User: Which surface of the DUF4158 domain-containing protein from the Bacillus cereus group does this 67-residue minibinder cover?

Target: MTSIERTAYPRFKQNLTRKELNEIYTVTYEENQFAHRVARGTIPVFSLLVMLKSFQRLGYFPRPKDIPSVVIHHIRSSLRISNETEPNFRTKSIYRHQKVIREHLQVLPFGKDALHVATNAIYKASQVMDNPADLINVSIEELIKERYELPAFS

Starting binder: FSEFIKIADEWAEEAVISPNFTDEERARFIGKVATFILVAPSASTNKDDRAEAEKLEKEIKEDAKKL

Predicted complex (target, then binder):
């Protein structure tokens, strides 16, 4: 088990209860309106909302295969769309949708500025810590505090 | 990069007790390892992360010669 696996990096919870699904993953009226302003069509709106709800929980956009099927199903039901409708994350629009989601949530992208924030936090903490997992946790906390997107975790 | 993450983790453990590092050298080495582990998983989809990961891999390998 590597150090990243031992961190408190945000992940989807295993064994989500119905109460947790309702509280965390139910699409609000405002979120639905936002999605319809950005995307056109049932599948693009659905896909955007799956990304939005995932990003709100994780602070990064997960790989599609890492999104629990129960989360996707709950969002589908919340939108009252056909059980046969699947999200599509393989469009050129995906990067534009991610950018608009970050802007909507007032989150800065993970880039050179975020990397400097994380690196500085790690370096300062390394004066008193010698475990990479602990250092990574410090950097995650600092990135969230400074309102940065986290590096994608897979 | 996934193979190197495991190696770098092991080198960080060795660096903790190495008599060949000053306290400053140890802190920099372990910090580089932590930074590499943080950014390497996204290096396949982000060019800035890939560039940083490649730089850190070279630096970690060079610094590890002191272990």
């Amino acid at each position: 088990m590597t150090s990243i696996e031992r961190t408190a990096y945000p992940r989807f919870k295993q064994n989500l209860t119905r109460k947790e699904l309702n509280e965390i993953y139910t699409v609000t009226y405002e979120e639905n309106q936002f999605a319809h302003r950005v995307a056109r069509g049932t599948i693009p709106v659905f896909s955007l909302l799956v990304m939005l709800k995932s990003f709100q929980r994780l602070g990064y956009f997960p790989r599609p295969k890492d999104i629990p099927s129960v989360v996707i199903h709950h969002i589908r039901s919340s939108l009252r769309i056909s059980n046969e409708t699947e999200p599509n994350f393989r469009t050129k629009s995906i990067y534009r949708h991610q950018k608009v989601i970050r802007e909507h949530l007032q989150v800065l992208p993970f880039g050179k500025d975020a990397l400097h924030v994380a690196t500085n936090a790690i370096y300062k903490a390394s004066q008193v810590m010698d475990n990479p997992a602990d250092l990574i946790n410090v950097s995650i906390e600092e990135l969230i505090k400074e309102r940065y997107e986290l590096p994608a975790f897979s | 990069f996934s193979e190197f993450i495991k190696i770098a983790d092991e080198w960080a453990e060795e660096a903790v007790i190495s008599p060949n590092f000053t306290d400053e050298e140890r802190a920099r080495f372990i910090g580089k390892v932590a930074t590499f582990i943080l950014v390497a998983p996204s290096a396949s989809t982000n060019k800035d992360d890939r560039a940083e990961a490649e730089k850190l891999e070279k630096e970690i390998k060079e610094d590890a010669k002191k272990l």

Advisor: It covers a largely helical face, from target Phe110 to Ile136, along with the target's N-terminus and Pro151. All structures and binding effects here are computed, and would need experiments to confirm them. Each step compares swaps in the binder with the baseline, the best design so far.

User: Label A27R with I30L as a gain, a loss or neutral for binding.

Advisor: A predicted loss. Binder Ala27 makes a backbone hydrogen bond to target Ser126. Arginine loses that bond, although it reaches target Gln127. Binder Leu30 lies against target Asp130 as isoleucine does. The missing bond may matter, but neither swap is isolated.

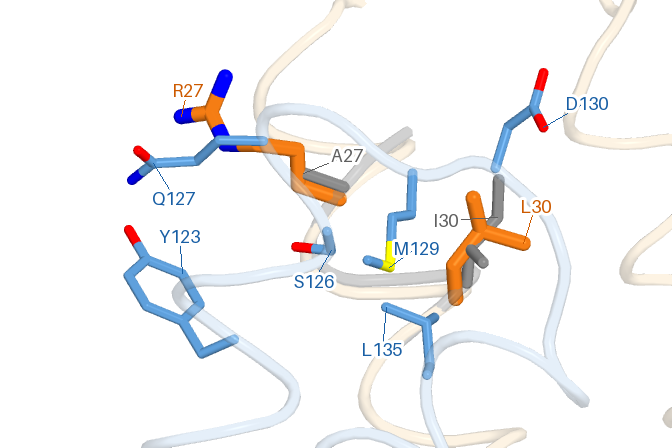
A27R and I30L near target Ser126, Gln127 and Asp130, with old side chains gray, new ones orange and target residues blue. Each close-up shows one of several predicted models, with close polar atoms joined by dashes; the text counts only contacts that most of the models share.

User: Would you expect G31S with A34G to help the binder engage?

Advisor: No, the pair should hinder engagement. Binder Ser31 makes firmer contact with target Ile122, but Gly34 gives up alanine's packing against target Ile122, Pro132 and Leu135. Removing that methyl group may leave a hydrophobic gap and loosen the helix.

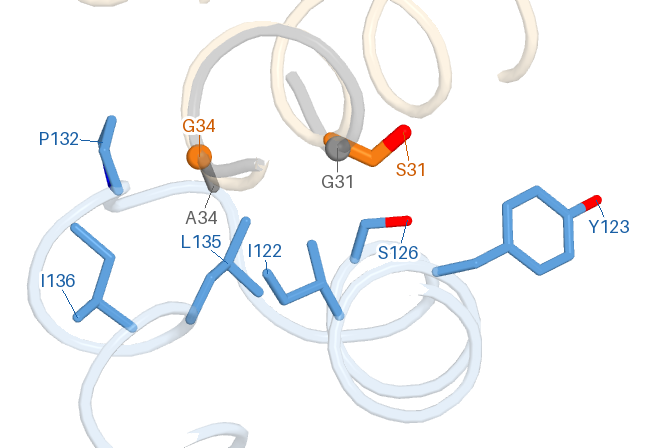
G31S and A34G beside target Ile122, Pro132 and Leu135.

User: Assess whether D9N with E24Q damages binding.

Advisor: It does; predicted binding suffers badly. In the baseline, binder Asp9 hydrogen-bonds to target Ser3, including its backbone, and binder Glu24 to target Tyr123. The variant cannot be placed reliably. Neutral amides may accept those bonds less well than carboxylates.

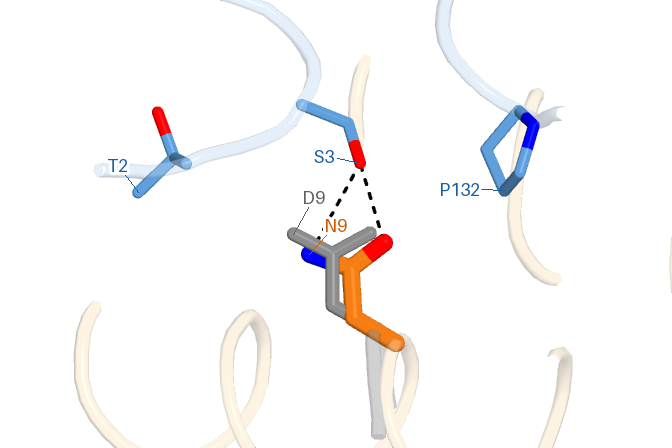
D9N near target Thr2, Ser3 and Pro132.

User: What happens to affinity with I5V and L38R?

Advisor: Predicted affinity falls steeply. Binder Ile5 normally rests on target Thr2, and binder Leu38 on target Pro151, but the variant has no dependable binding position. Putting arginine's charge into largely nonpolar surroundings is one possible cause.

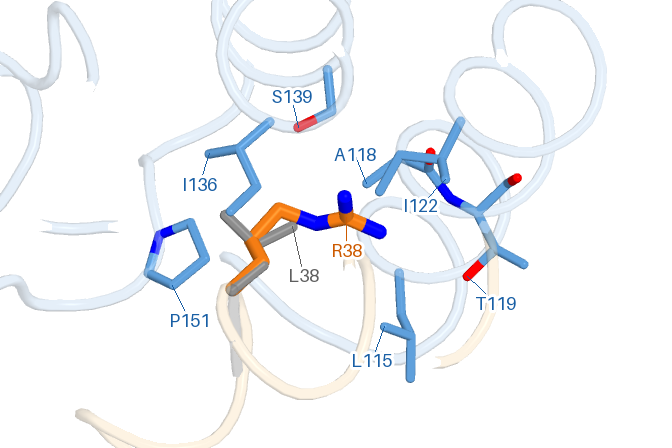
L38R laid onto the earlier design's pose, near target Ile122, Ile136 and Pro151.

User: Would skipping L38I with E52S mean missing a better binder?

Advisor: No, predicted binding declines sharply. In the baseline, binder Leu38 meets target Pro151 and binder Glu52 meets target Leu115; the variant's contacts are uncertain. Isoleucine branches closer to the backbone and serine is short, so either could spoil the fit.

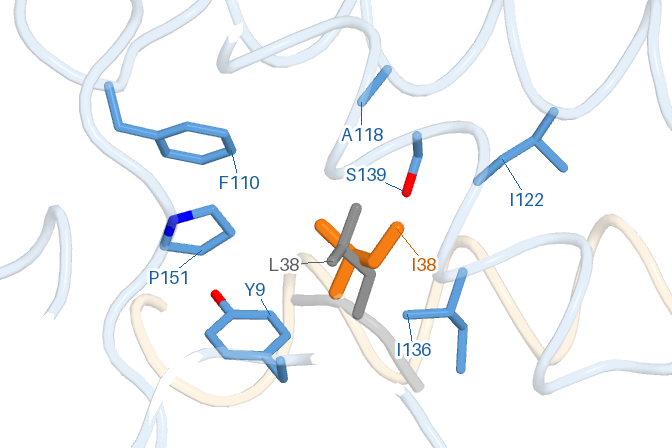
L38I among target Tyr9, Ile136 and Pro151.

User: With I5M, would the complex be more or less stable?

Advisor: More stable, by prediction, so I5M enters the baseline. Methionine only grazes target Thr2, where isoleucine packs. However, binder Asp9 now lies against that threonine, and binder Ser42 against target Ala152, so the benefit may be indirect.

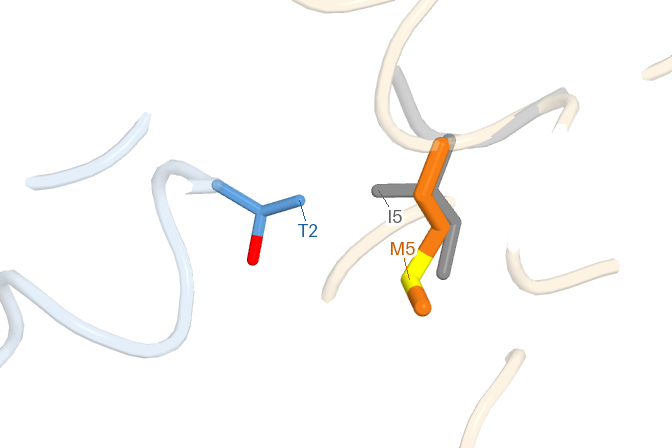
I5M beside target Thr2.

User: Is A27I with G31L a gain, a loss or neutral?

Advisor: A large predicted loss. Binder Ala27 sits against target Ser126, and binder Gly31 skims target Ile122, Ser126 and Leu135. With both enlarged, no trustworthy arrangement emerges, which suggests that the helices approach too closely here to admit bulk.

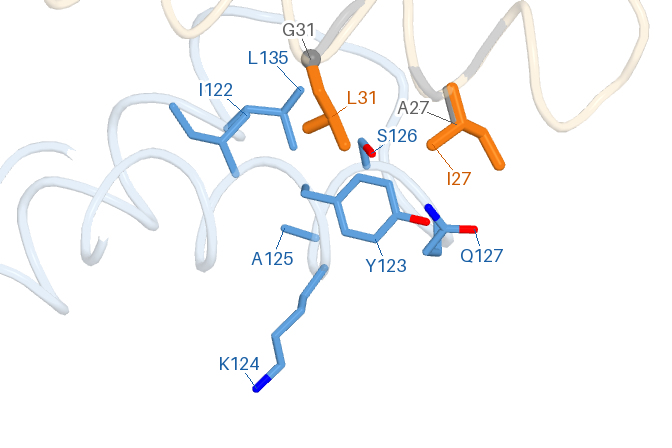
A27I and G31L laid onto the earlier design's pose, by target Ile122, Ser126 and Leu135.

User: Should A27N with E52V help engagement?

Advisor: No, it is expected to hinder it. Binder Asn27 still touches target Ser126 but loses the backbone hydrogen bond, as arginine does. Binder Val52 retains the contact with target Leu115. Elsewhere, binder Val39 gains target Phe110, while binder Asp9 slips off target Thr2. The lost bond is again a suspect.

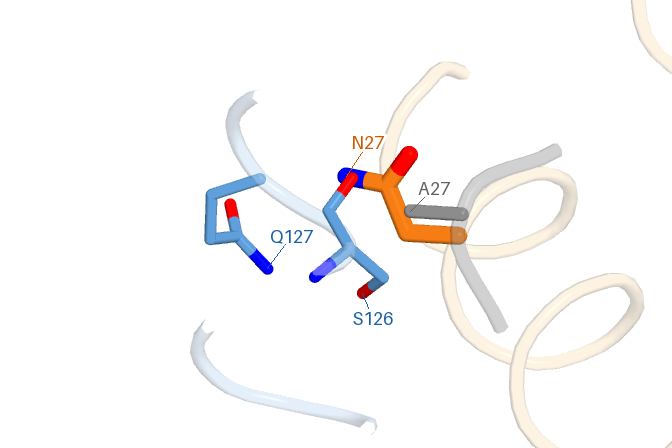
A27N next to target Ser126 and Gln127.

User: Does M5Q damage binding?

Advisor: It does; modelled binding suffers greatly. Glutamine brushes target Thr2, as methionine does, and also target Ile4, while binder Asp9 loses its packing on that threonine. Glutamine is more polar, but these small contact changes do not explain so large a drop.

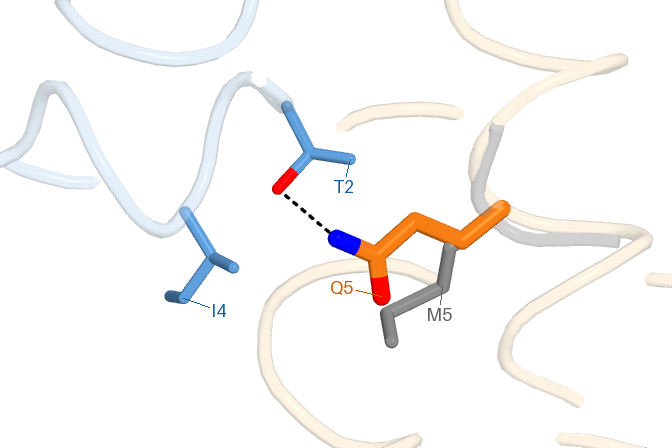
M5Q near target Thr2 and Ile4.

User: How does affinity respond to I37T with N46R?

Advisor: Computed affinity falls. Binder Arg46 turns a faint contact with target Phe110 into packing and a backbone hydrogen bond. Binder Thr37 keeps target Ile136 but loses Ile4. The binder shifts, bringing its Phe1 onto target Ile4 and Phe153 and its Met5 onto target Ser3. Its Asp9 loses packing and the bond to that serine's backbone, which may outweigh the gains.

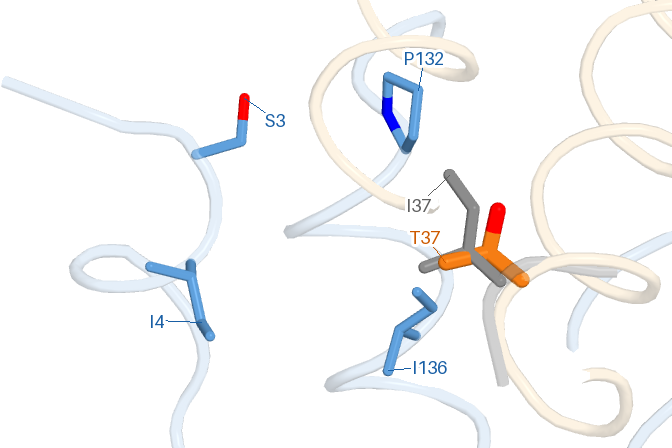
I37T near target Ser3, Ile4 and Ile136.

User: If I drop G31V with D48S, do I miss a better binder?

Advisor: No, predicted binding is far weaker. Binder Gly31 lightly touches target Ile122, Ser126 and Leu135, and binder Asp48 just reaches target Lys112. The variant's placement is unresolved, though crowding by the branched valine is plausible.

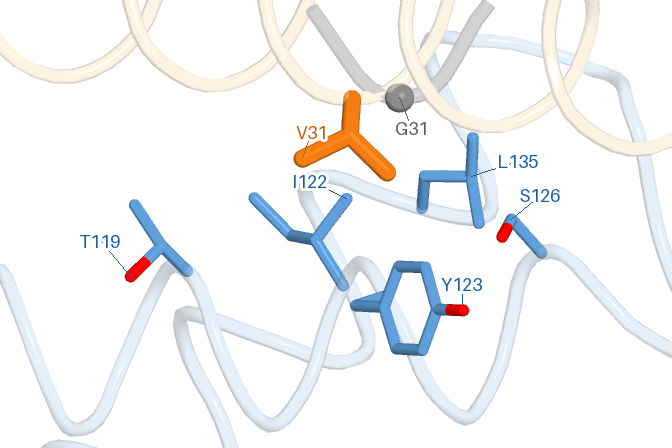
G31V facing target Ile122, Ser126 and Leu135.

User: Would T35V with I37N make the complex more or less stable?

Advisor: More stable in the prediction, and both join the baseline. Binder Val35 replaces threonine's hydroxyl with a methyl and settles against target Thr119 and Ile122, previously only grazed. Binder Asn37 gives up isoleucine's packing on target Ile4 and Ile136 for light contacts, while binder Met5 closes onto target Thr2 and Ile4. Valine's hydrophobic fit may help, but the credit belongs to the pair.

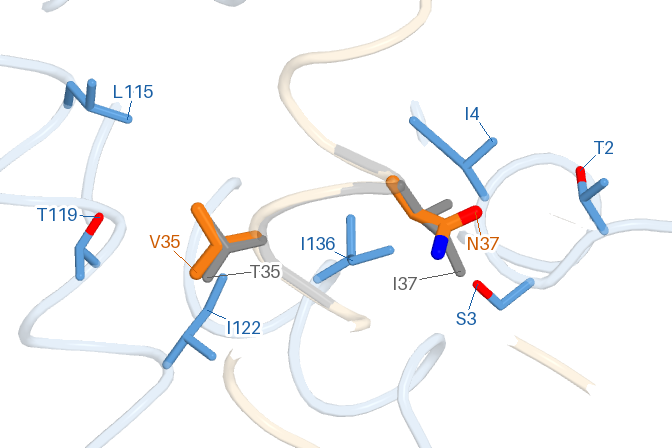
T35V and I37N with target Ile4, Thr119, Ile122 and Ile136.

User: How would you label I30K: gain, loss or neutral?

Advisor: A computed loss. Lysine forms a salt bridge with target Asp130 and hydrogen bonds to the backbone of target Ser126 and Met129. Yet target Pro132 loses its packing with binder positions 30, 33 and 34, and binder Asp48 leaves target Lys112. The polar bonds apparently cannot repay that packing.

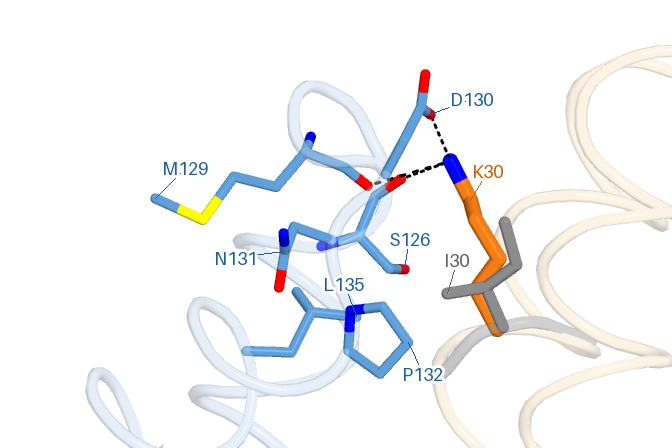
I30K near target Ser126, Met129, Asp130 and Pro132.

User: Would you expect G31L with D48W to help?

Advisor: No, it should hinder engagement severely. Binder Gly31 lies close to target Ile122, and binder Asp48 rests on target Lys112; the variant yields no credible complex. Every enlargement of Gly31 so far accompanies a loss, suggesting limited room, though always alongside another swap.

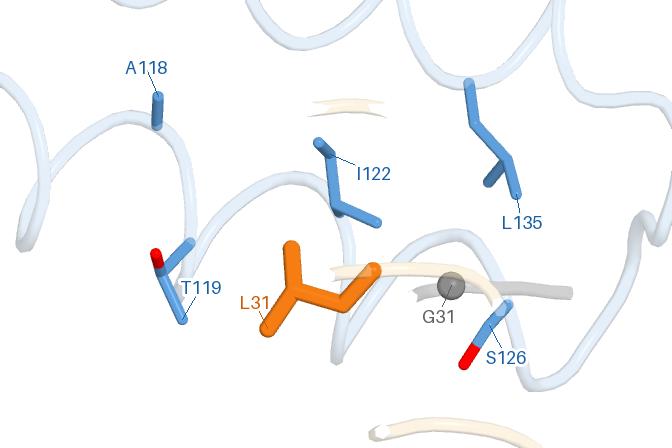
G31L beside target Thr119, Ile122 and Leu135.

User: Assess whether M5A with D49A harms binding.

Advisor: It doesn't; predicted binding improves, and the baseline takes both. Binder Ala5 keeps target Thr2 but releases Ile4, binder Ala49 largely withdraws from target Phe110, and binder Asp48 gains target Gly111. The contacts hardly explain the gain. Alanine's preference for helices, or removing a charge beside an aromatic ring, might contribute.

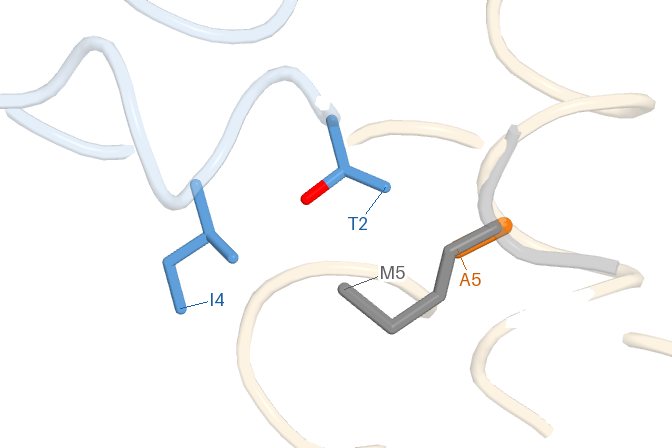
M5A beside target Thr2 and Ile4.

User: What does L38A do to affinity?

Advisor: Predicted affinity falls sharply. Alanine touches target Ile136 but no longer reaches Pro151. This lone swap isolates binder Leu38, whose larger hydrophobic side chain probably fills space that a methyl leaves empty.

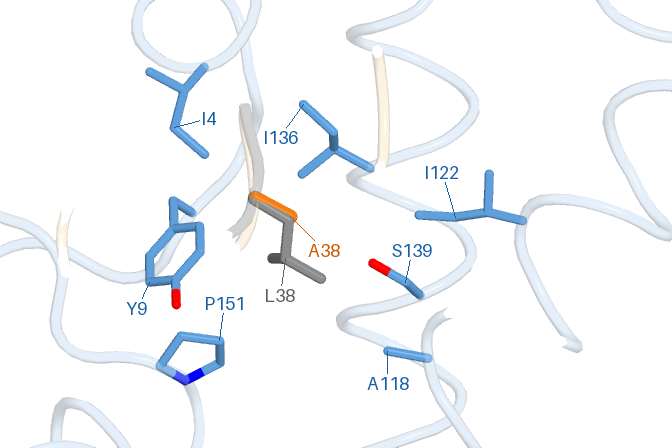
L38A among target Ile122, Ile136 and Pro151.

User: Would leaving out D9N with A34M cost me a better binder?

Advisor: No, computed binding declines greatly. Binder Met34 keeps alanine's partners, target Ile122, Pro132 and Leu135, but binder Asn9 loses both hydrogen bonds to target Ser3. Binder Arg28 also leaves target Tyr123, and binder Ile30 leaves target Asp130 and Pro132. Both D9N variants fare badly, pointing to the carboxylate, though methionine's bulk could also disturb its neighbours.

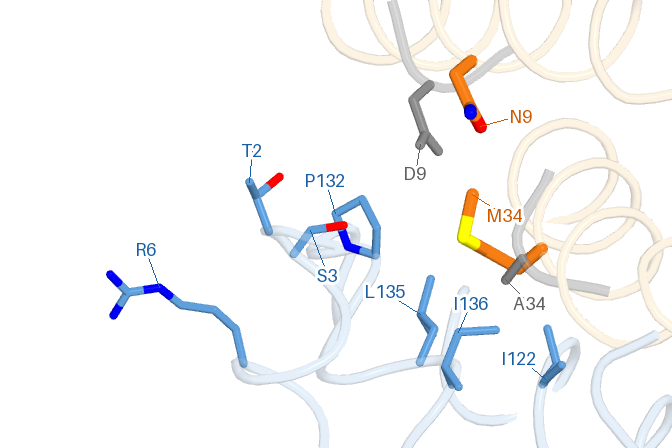
D9N and A34M with target Ser3, Ile122, Pro132 and Leu135.

User: Is the complex more or less stable with D9E and N37I?

Advisor: Less stable, as modelled. Binder Glu9 preserves both bonds to target Ser3 and touches Thr2. Binder Ile37 trades the hydrogen bond that asparagine now makes to target Ser3 for packing on Ile4 and Ile136. Binder Leu38 gains target Ile136, but binder Arg28, Val33 and Pro41 lose target Tyr123, Pro132 and Ile4, respectively. Local gains may come at the expense of the wider fit.

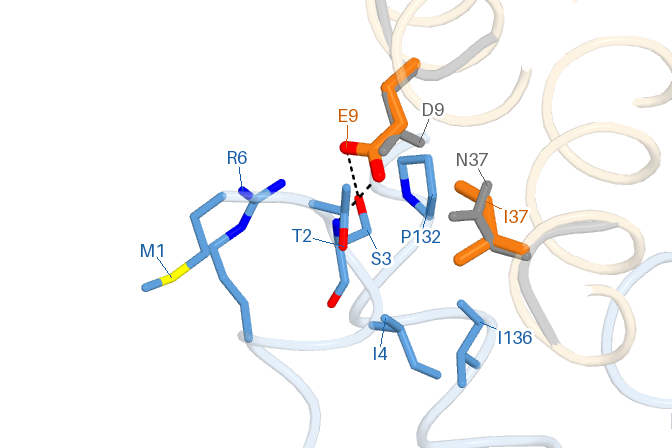
D9E and N37I near target Thr2, Ser3, Ile4 and Ile136.

User: Label E24P with L38F as gain, loss or neutral.

Advisor: Neutral by prediction, so the baseline stands. Binder Pro24 loses only a faint contact with target Gln127. Binder Phe38 keeps target Pro151 and adds Tyr9, Ala118, Ile136, Ser139, Ile140 and Leu143, while binder Val39 leaves target Phe110. The ring seems to fit, although a proline in the helix could mask a benefit.

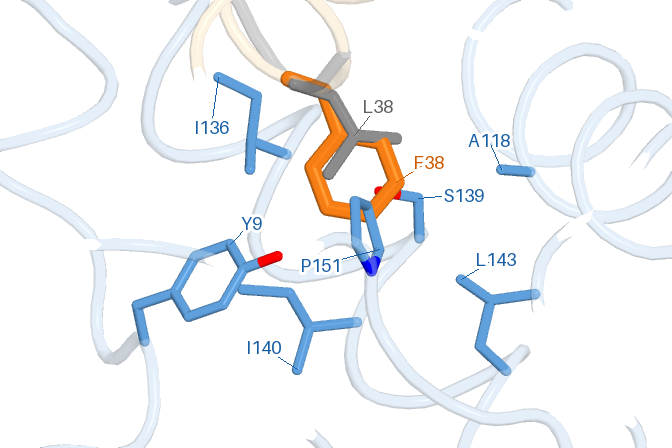
L38F among target Tyr9, Ile136, Leu143 and Pro151.

User: Which design is best overall, and what does this target want?

Advisor: The best carries I5A, T35V, I37N and D49A relative to the start, and is predicted to bind far better, with a confidently modelled interface.

Final binder: FSEFAKIADEWAEEAVISPNFTDEERARFIGKVAVFNLVAPSASTNKDARAEAEKLEKEIKEDAKKL

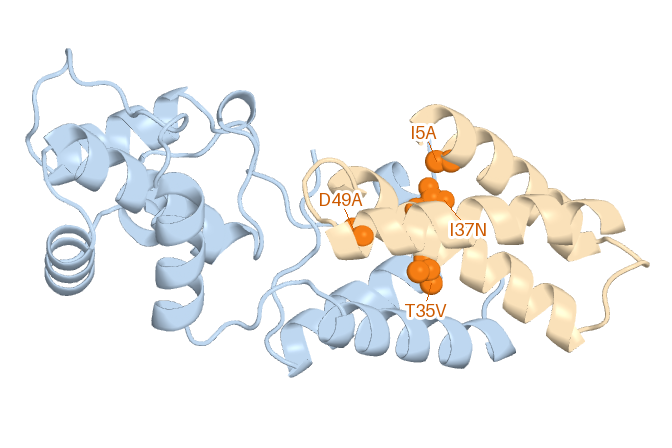
The whole final complex, with the target pale blue, the binder pale orange and side chains that differ from the start as orange spheres.

The predictions favor a hydrophobic face on the binder's second helix: Ile30, Val33 and Ala34 around target Pro132, Val35 against target Thr119 and Ile122, and Leu38, or possibly phenylalanine, reaching target Pro151. Small binder residues, Ala27 and Gly31, appear to let that helix approach target Ser126.

At the target's N-terminus, they favor binder Asp9 and Asn37 hydrogen-bonding to target Ser3, with alanine or methionine at binder position 5.

They disfavor glutamine at binder position 5, lysine at 30 and alanine at 38. Paired swaps also caution against neutralizing binder Asp9 or enlarging positions 27 and 31. On this surface, a new polar bond seems a poor trade when it displaces existing packing.